# Mutating an antibody Fv against a transglycosylase SLT domain protein

The target is a transglycosylase SLT domain-containing protein from Actinomycetes.

Target sequence: MSVSHQSLTGRVVESVAPTDPREIAMTLLPSYGWDSTQFSCLDQLYISESNWNPFATNASSGAYGIPQALPGKKMAAAGADWQTNPATQIEWGLDYIVSSYGTPCSAWSFKQGNDWY

Starting Fv, with its heavy chain (HC) and light chain (LC) each numbered sequentially: VH: DVQLQESGPSLVKPSQTLSLTCSVTGDSFGDRGWSWIRKFPGNRLEYMGFVYSNGNTIYNPSLKSRISITRDTSKNQYYLDLNSVTTEDTATYYCANRFLNYWGQGTLVTVSA VL: DIVLTQSPATLSVTPGNSVSLSCRASQSVDFLLHWYQQKSHESPRLLIKYTSSLESGIPSRFSGSGSGTDFTLSINSVETEDFGMYFCQQGLSRIGTFGGGTKLEIK

Folding the sequences together gives this model.
Amino acid sequence: MSVSHQSLTGRVVESVAPTDPREIAMTLLPSYGWDSTQFSCLDQLYISESNWNPFATNASSGAYGIPQALPGKKMAAAGADWQTNPATQIEWGLDYIVSSYGTPCSAWSFKQGNDWY
Amino acid sequence: DVQLQESGPSLVKPSQTLSLTCSVTGDSFGDRGWSWIRKFPGNRLEYMGFVYSNGNTIYNPSLKSRISITRDTSKNQYYLDLNSVTTEDTATYYCANRFLNYWGQGTLVTVSA
Amino acid sequence: DIVLTQSPATLSVTPGNSVSLSCRASQSVDFLLHWYQQKSHESPRLLIKYTSSLESGIPSRFSGSGSGTDFTLSINSVETEDFGMYFCQQGLSRIGTFGGGTKLEIK
Repeated sequence: MSVSHQSLTGRVVESVAPTDPREIAMTLLPSYGWDSTQFSCLDQLYISESNWNPFATNASSGAYGIPQALPGKKMAAAGADWQTNPATQIEWGLDYIVSSYGTPCSAWSFKQGNDWY
Repeated sequence: DVQLQESGPSLVKPSQTLSLTCSVTGDSFGDRGWSWIRKFPGNRLEYMGFVYSNGNTIYNPSLKSRISITRDTSKNQYYLDLNSVTTEDTATYYCANRFLNYWGQGTLVTVSA
Repeated sequence: DIVLTQSPATLSVTPGNSVSLSCRASQSVDFLLHWYQQKSHESPRLLIKYTSSLESGIPSRFSGSGSGTDFTLSINSVETEDFGMYFCQQGLSRIGTFGGGTKLEIK
């Protein structure tokens, strides 16, 4: 006899936040003046960092979340729900990119040349 | 566990520059910018602008070129200068982090002859 | 130029009853709508981000809903500590505009 973790008859996993982090980023980018070219660079950057997984953890360094913040708790500046909410992680990550590199394509270029960003 | 405190004059004469300081204490190393917001008599809120950690600024267009937000990271202080004030700039001024999830106590500034 | 219109301007309620506050945007802001509370002599306090995400430490009687242009803040079983001003803010712009506010007062 096996029992699922839910102990429920339903099969629905309730989502407390948008389930598609890429859609969240695409919604936010226009406010930064960034178009589809910048989104393409952001996509490559976040694929390389976390594959857009809001729970991604680097076992060696402890870097966390979609942008691989180090330490992850830096993302608390964007919201208390930073450990689970991809919108909070992405907003922090976009401001990190603005303040450190100016644009996603600049950040991606730096990452490609240095293997970190 | 960040604390923000506004300081500066409570009375400014028309045509002068309103200058305020925001002092930040506690753990703020994840923050990427600091904001100024004001509340007018009658409870209208206006987001004035913010400064990124690298010094770049984003300003509310309604303030045109009257606004300047600057920082001194060695003192962990952020500054608002609003030029050429009129009585319509009378408001409670708040500093906050970039995402507005923590705010200072606010300081009332009255612009009066 | 995104204008947020909050209604009603004043809402009188007896503690224990439930209320809903409306925020309407002049153009779509998608899910990027936030709610703040400001009690007398206090600073604004973030209640809800991204339409429906409750901020840490905010009582579960608060909830948010909506999308696009029409948003609602709901308070189930209002308590005396809930009286004050409520503001919505759009997060689509980096300089996000605020609504004009709704005053929640005791009936």

All structures and binding effects here are computed predictions, and experiments might show something different.

## 1. HC F99->N

HC F99, in CDR-H3, lies against A78, E91 and D95 of the target. With asparagine there, the design comes out far behind the starting Fv in the prediction. It has no reliable placement on the target, so there are no new contacts to read. The ring probably fills space between the alanine and the two acidic side chains that a small polar amide cannot.

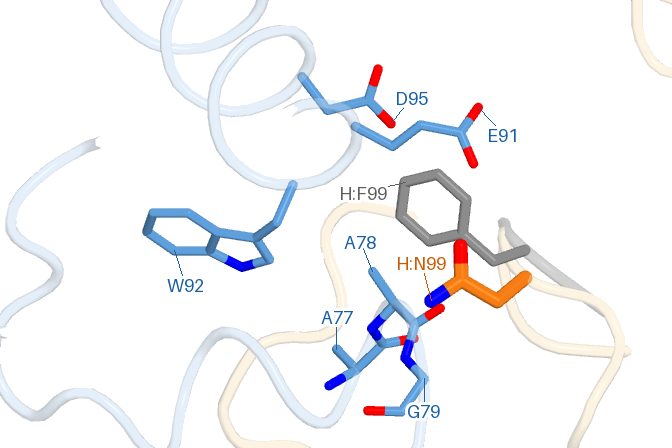
HC F99->N overlaid on the earlier pose near target A78, E91 and D95, with the old side chain gray, the new one orange and target residues blue. Each close-up shows one of several predicted models, with close polar atoms joined by dashes; the discussion ignores those that don't recur across predictions.

## 2. HC F99->I and HC Y102->I

Isoleucine replaces both HC F99 and HC Y102, a CDR-H3 residue that only grazes target A77. Predicted binding is greatly reduced, and again the Fv finds no convincing position. The mutations cannot be separated, but HC F99 has more to lose, and a branched aliphatic chain may be a poor substitute for its flat ring.

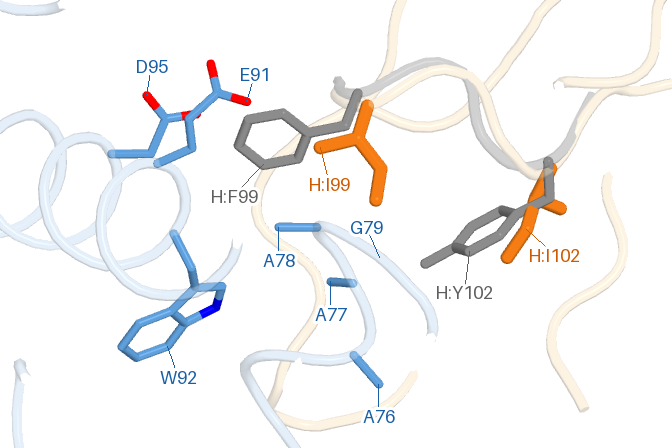
HC F99->I and HC Y102->I overlaid on the earlier pose, with target A77, A78, E91 and D95.

## 3. HC Y52->G

In CDR-H2, HC Y52 rests on the target helix bearing D95 and V98. The glycine design falls far behind in the prediction, leaving the starting Fv as the working design. Its orientation is too uncertain to assign contacts. Glycine removes all the surface that covered V98 and may also loosen the loop.

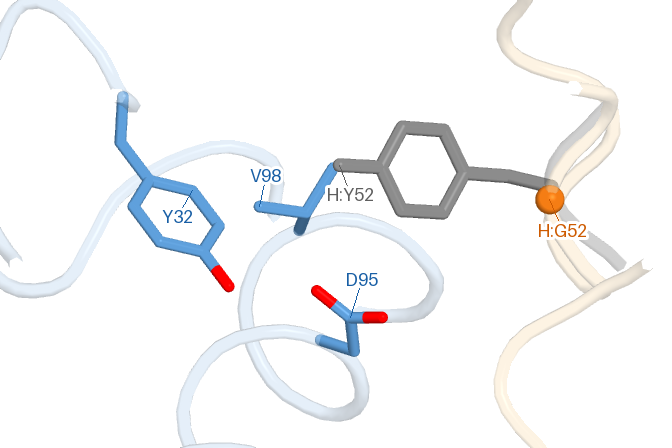
HC Y52->G overlaid on the earlier pose beside target Y32, D95 and V98.

## 4. HC R32->Q

HC R32, in CDR-H1, stretches across target W92, D95 and Y96. Glutamine improves predicted binding, and this becomes the working design.

HC Q32 sits against target A77 instead, and HC S53 gains a hydrogen bond to target S99. HC G30 loses its backbone hydrogen bond to target W92, HC D31 leaves target A77, and LC R94 no longer presses against target S31. With so much given up, the contacts do not explain the gain. Possibly a shorter, neutral side chain is easier to accommodate when HC R98 already pairs with target D95.

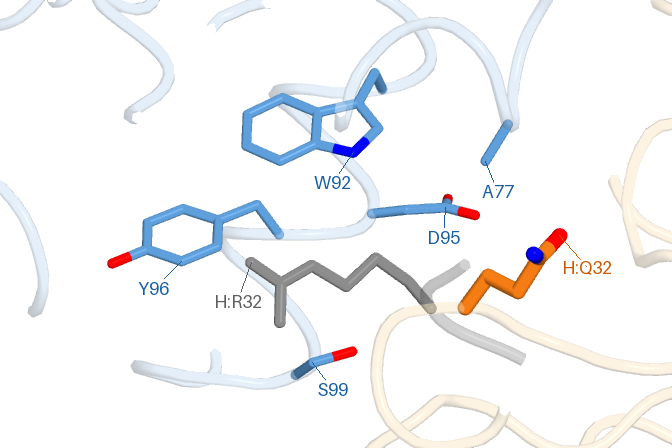
HC R32->Q with target A77, W92, D95, Y96 and S99.

## 5. HC Y52->D

Aspartate takes the place of the HC Y52 ring over target D95 and V98. Predicted binding drops sharply relative to the working design. HC D52 forms a hydrogen bond to target S99 but gives up the tyrosine's packing. That loss is the likely cause, perhaps compounded by a negative charge near target D95.

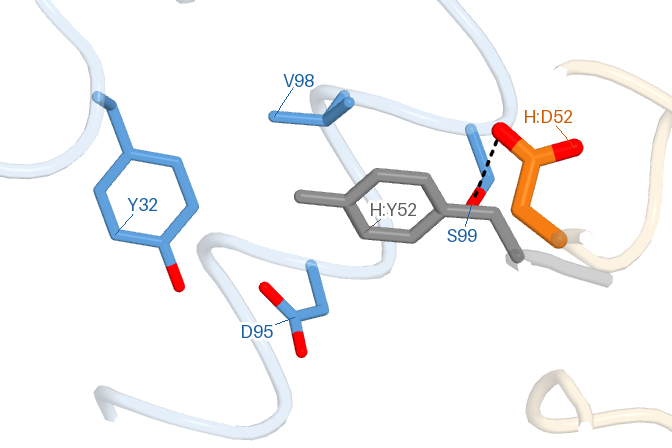
HC Y52->D among target Y32, D95, V98 and S99.

## 6. HC R98->I

HC R98, in CDR-H3, forms a salt bridge with target D95. With isoleucine, the design comes out far behind in the prediction. HC I98 hardly reaches D95 and the Fv moves, costing HC Y52 its packing against target D95 and LC Y50 its packing against target E91. The salt bridge seems to hold neighboring contacts in register, which a hydrocarbon side chain cannot do.

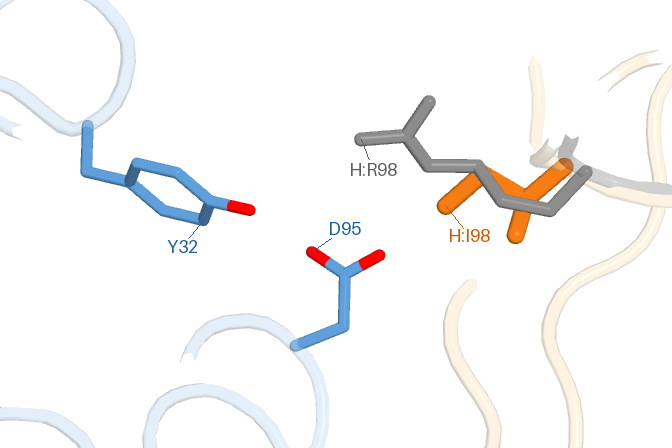
HC R98->I next to target Y32 and D95.

## 7. HC N56->I and LC S93->T

HC N56, in CDR-H2, has no consistent partner on the target, and LC S93, in CDR-L3, just brushes target S31. Mutated to isoleucine and threonine respectively, they give a design that comes out ahead in the prediction, and both are carried forward.

HC I56 lightly touches target V98, while LC T93 stays at the fringe of target S31. A little more nonpolar surface near the valine could help, as could beta-branched residues steadying the loops. These faint contacts do not settle the reason, and neither mutation can be credited alone.

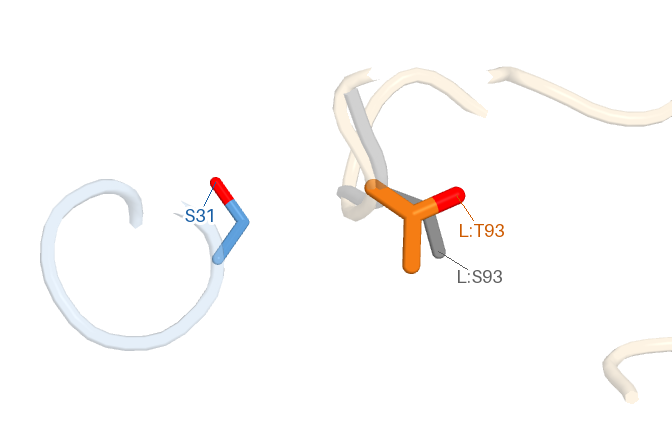
LC S93->T beside target S31.

## 8. LC R94->N

LC R94, in CDR-L3, hydrogen-bonds to the backbone of target S31 and lies along target Y32. Asparagine leaves predicted binding much reduced. LC N94 only skims S31, the Fv repositions, and LC Y50 stops packing against target E91. Arginine probably suits this spot because it is long enough to cover the aromatic ring while donating to the backbone.

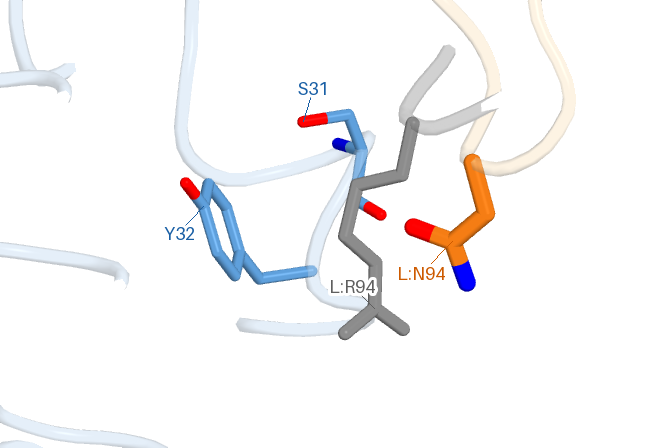
LC R94->N with target S31 and Y32.

## 9. LC D30->Y

LC D30, in CDR-L1, sits against target T27. Predicted binding is improved with tyrosine, which joins the working design. LC Y30 keeps the same partner, and elsewhere HC R98 picks up a hydrogen bond to target Y32. A ring likely covers the threonine's methyl group better than a carboxylate does, and avoids the cost of partly burying a charge.

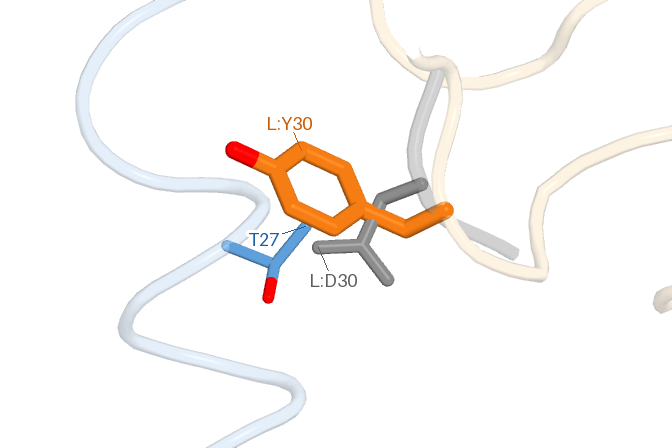
LC D30->Y against target T27.

## 10. LC Y30->W

The newly placed LC Y30, resting on target T27, is enlarged to tryptophan. The prediction is essentially unchanged, so tyrosine stays. LC W30 reaches target P18 as well as T27. LC R94 adds packing and a backbone hydrogen bond at target S31, while LC L92 loses its own backbone bond to that serine. These exchanges may cancel, or the extra ring surface may simply add little.

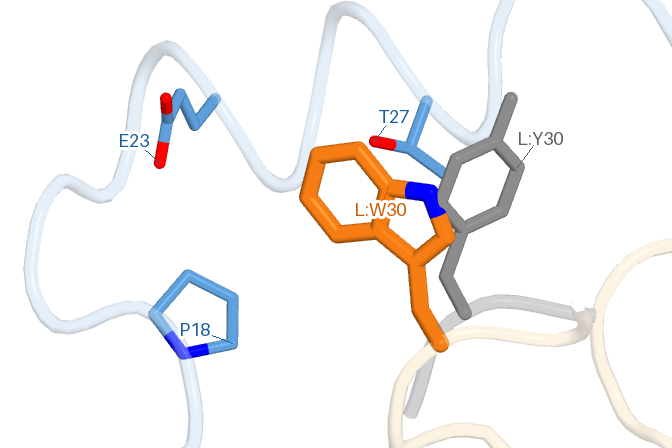
LC Y30->W with target P18, E23 and T27.

## 11. HC Y52->N and LC Y30->F

This design puts asparagine at HC Y52, over target D95 and V98, and removes the hydroxyl from LC Y30, over target T27. It comes out behind in the prediction.

LC F30 stays on target T27, joined by LC F31, and LC T51 meets target V16. HC N52 trades the ring's packing for a hydrogen bond to target S99, and HC R98 loses its bond to target Y32. Given the glycine and aspartate results, HC N52 is the likelier cause, though this pair does not isolate it.

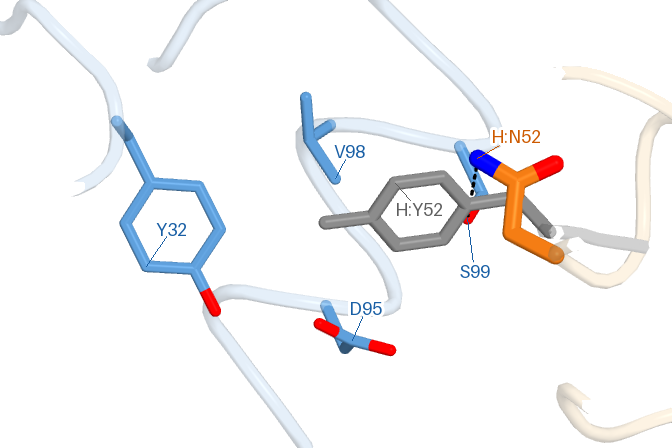
HC Y52->N near target Y32, D95, V98 and S99.

## 12. HC R98->H and HC N101->F

HC R98 now engages both D95 and Y32 of the target, while HC N101, also in CDR-H3, hovers at the edge of target A76 through G79. With histidine and phenylalanine in their places, predicted binding is reduced.

HC H98 keeps only a hydrogen bond to target D95, and HC F101 settles against target A80. New contacts link HC S53 to target S99, HC F99 to target W92 and LC F31 to target T27, while LC Y50 leaves target N85. Losing the salt bridge plausibly outweighs these additions, since histidine is shorter and mostly neutral, but the phenylalanine may share responsibility.

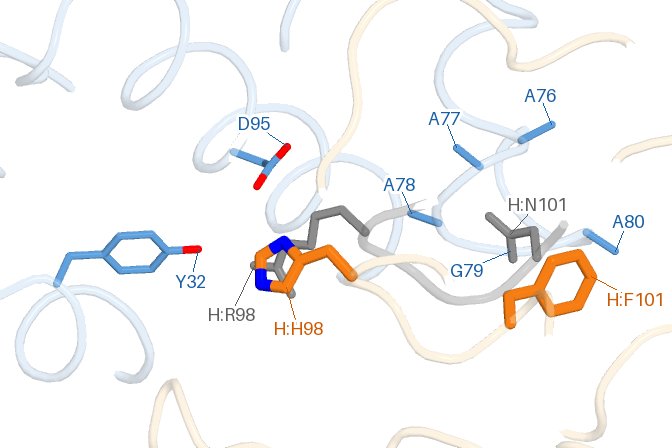
HC R98->H and HC N101->F with target Y32, A76 through A80, and D95.

## 13. HC N101->T

Here HC N101, with its glancing contacts along target A76 through G79, is mutated alone. Threonine comes out about level in the prediction and is not kept.

HC T101 hydrogen-bonds to the backbone of target A77. LC Y50 bonds to the backbone of target A87, and LC E55 both bonds to the backbone of target A80 and leans on it. HC R98 loses its bond to target Y32. The added hydrogen bonds bring no net benefit, perhaps because they largely replace bonds to water.

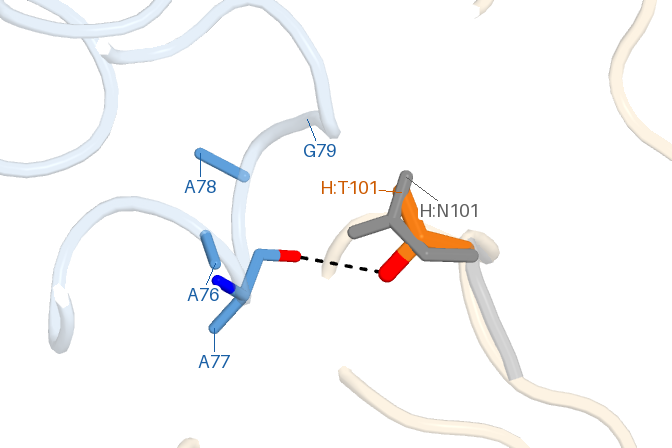
HC N101->T alongside target A76, A77, A78 and G79.

## 14. HC Y102->M

In the working design, HC Y102 makes only marginal contact with target A76. Methionine leaves predicted binding about the same, and the tyrosine is retained. HC M102 is similarly loose against target A77, and LC F31 gains contact with target T27. This position appears peripheral, which supports the idea that HC F99->I drove the loss in design 2.

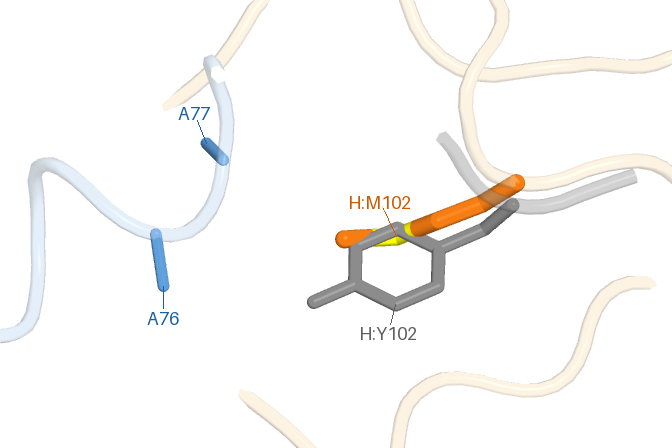
HC Y102->M near target A76 and A77.

## 15. LC Y30->H

Histidine replaces the LC Y30 ring on target T27. The prediction barely moves, and the working design stands. LC H30 lies against the same threonine with no other contact changes. Since tyrosine, tryptophan and histidine fare alike, a flat ring without a negative charge seems sufficient, whatever its size.

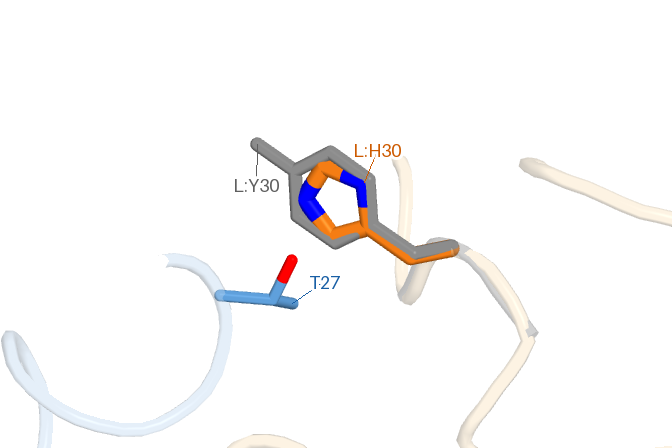
LC Y30->H at target T27, with the earlier binder overlaid on the new pose.

## 16. HC Y52->V

Valine puts a small hydrophobic side chain where HC Y52 covers target D95 and V98. The design ends up far behind in the prediction. HC V52 contacts target S99 instead, and HC R98 loses its hydrogen bond to target Y32. Small side chains have now lost ground here whether polar or nonpolar, suggesting that the ring's reach and breadth are what count.

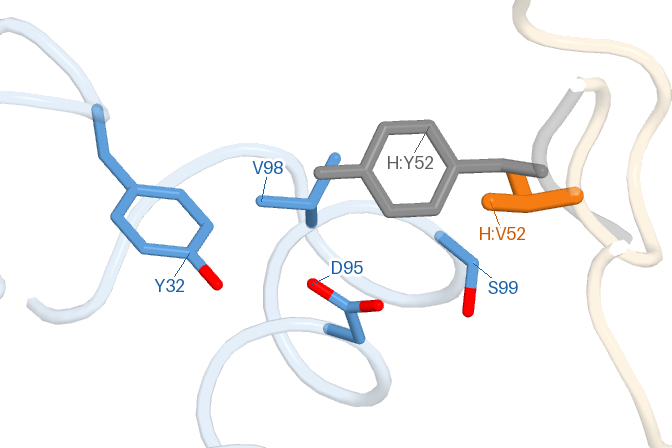
HC Y52->V with target Y32, D95, V98 and S99.

## 17. HC Y102->M and LC R94->D

Methionine returns at HC Y102, on the margin of target A76, together with aspartate at LC R94, which holds target S31 and Y32. Predicted binding is reduced, and neither mutation is kept.

HC M102 and LC D94 merely graze target A77 and S31, respectively. HC F29 moves onto target A76 and A77, and HC S53 bonds to target S99. Meanwhile HC Q32 loses target A77, HC R98 loses target Y32, and LC Y50 loses target N85. Because the methionine alone was neutral, removing the arginine is the probable cause. The contacts leave it unclear why the drop is milder than with asparagine.

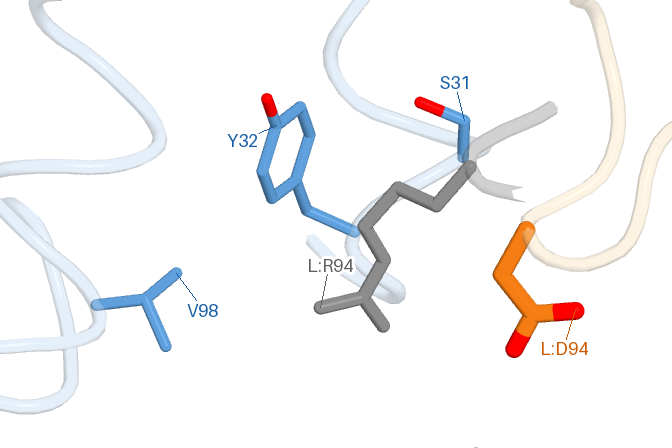
LC R94->D with target S31, Y32 and V98.

## What the predictions favor

The best overall is design 9, which carries HC R32->Q, HC N56->I, LC D30->Y and LC S93->T. Its interface is confidently modelled, and its predicted binding is greatly improved over the start.

Final sequence: VH: DVQLQESGPSLVKPSQTLSLTCSVTGDSFGDQGWSWIRKFPGNRLEYMGFVYSNGITIYNPSLKSRISITRDTSKNQYYLDLNSVTTEDTATYYCANRFLNYWGQGTLVTVSA VL: DIVLTQSPATLSVTPGNSVSLSCRASQSVYFLLHWYQQKSHESPRLLIKYTSSLESGIPSRFSGSGSGTDFTLSINSVETEDFGMYFCQQGLTRIGTFGGGTKLEIK

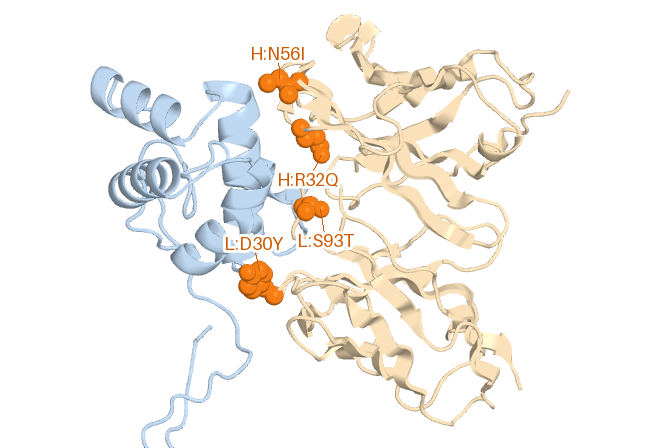
The final complex, with the target pale blue, the binder pale orange and the side chains that differ from the start as orange spheres.

The predictions favor two rings and two arginines as the mainstays. HC F99 lies against target A78, E91 and D95, and HC Y52 covers target D95 and V98. HC R98 supplies a positive charge for target D95, while LC R94 reaches the backbone of target S31 and the ring of Y32.

Around them, the predictions prefer an aromatic residue to aspartate at LC 30, over target T27, and glutamine to arginine at HC 32. HC I56 and LC T93 are favored as a pair. HC 101 accepts threonine and HC 102 methionine, without gain.

Other contacts persist but were never tested by mutation. LC F31 and LC L32 cover target I24 and L28, LC K49 pairs with target D81, and LC Y50 bonds to target E91. HC N54 and HC N97 bond to the backbone of target S99 and A77, respectively.

The changes to avoid are shrinking the rings at HC 52 and HC 99 or replacing the arginines at HC 98 and LC 94. Every design that does so falls behind in the prediction, even when it gains hydrogen bonds or packing elsewhere.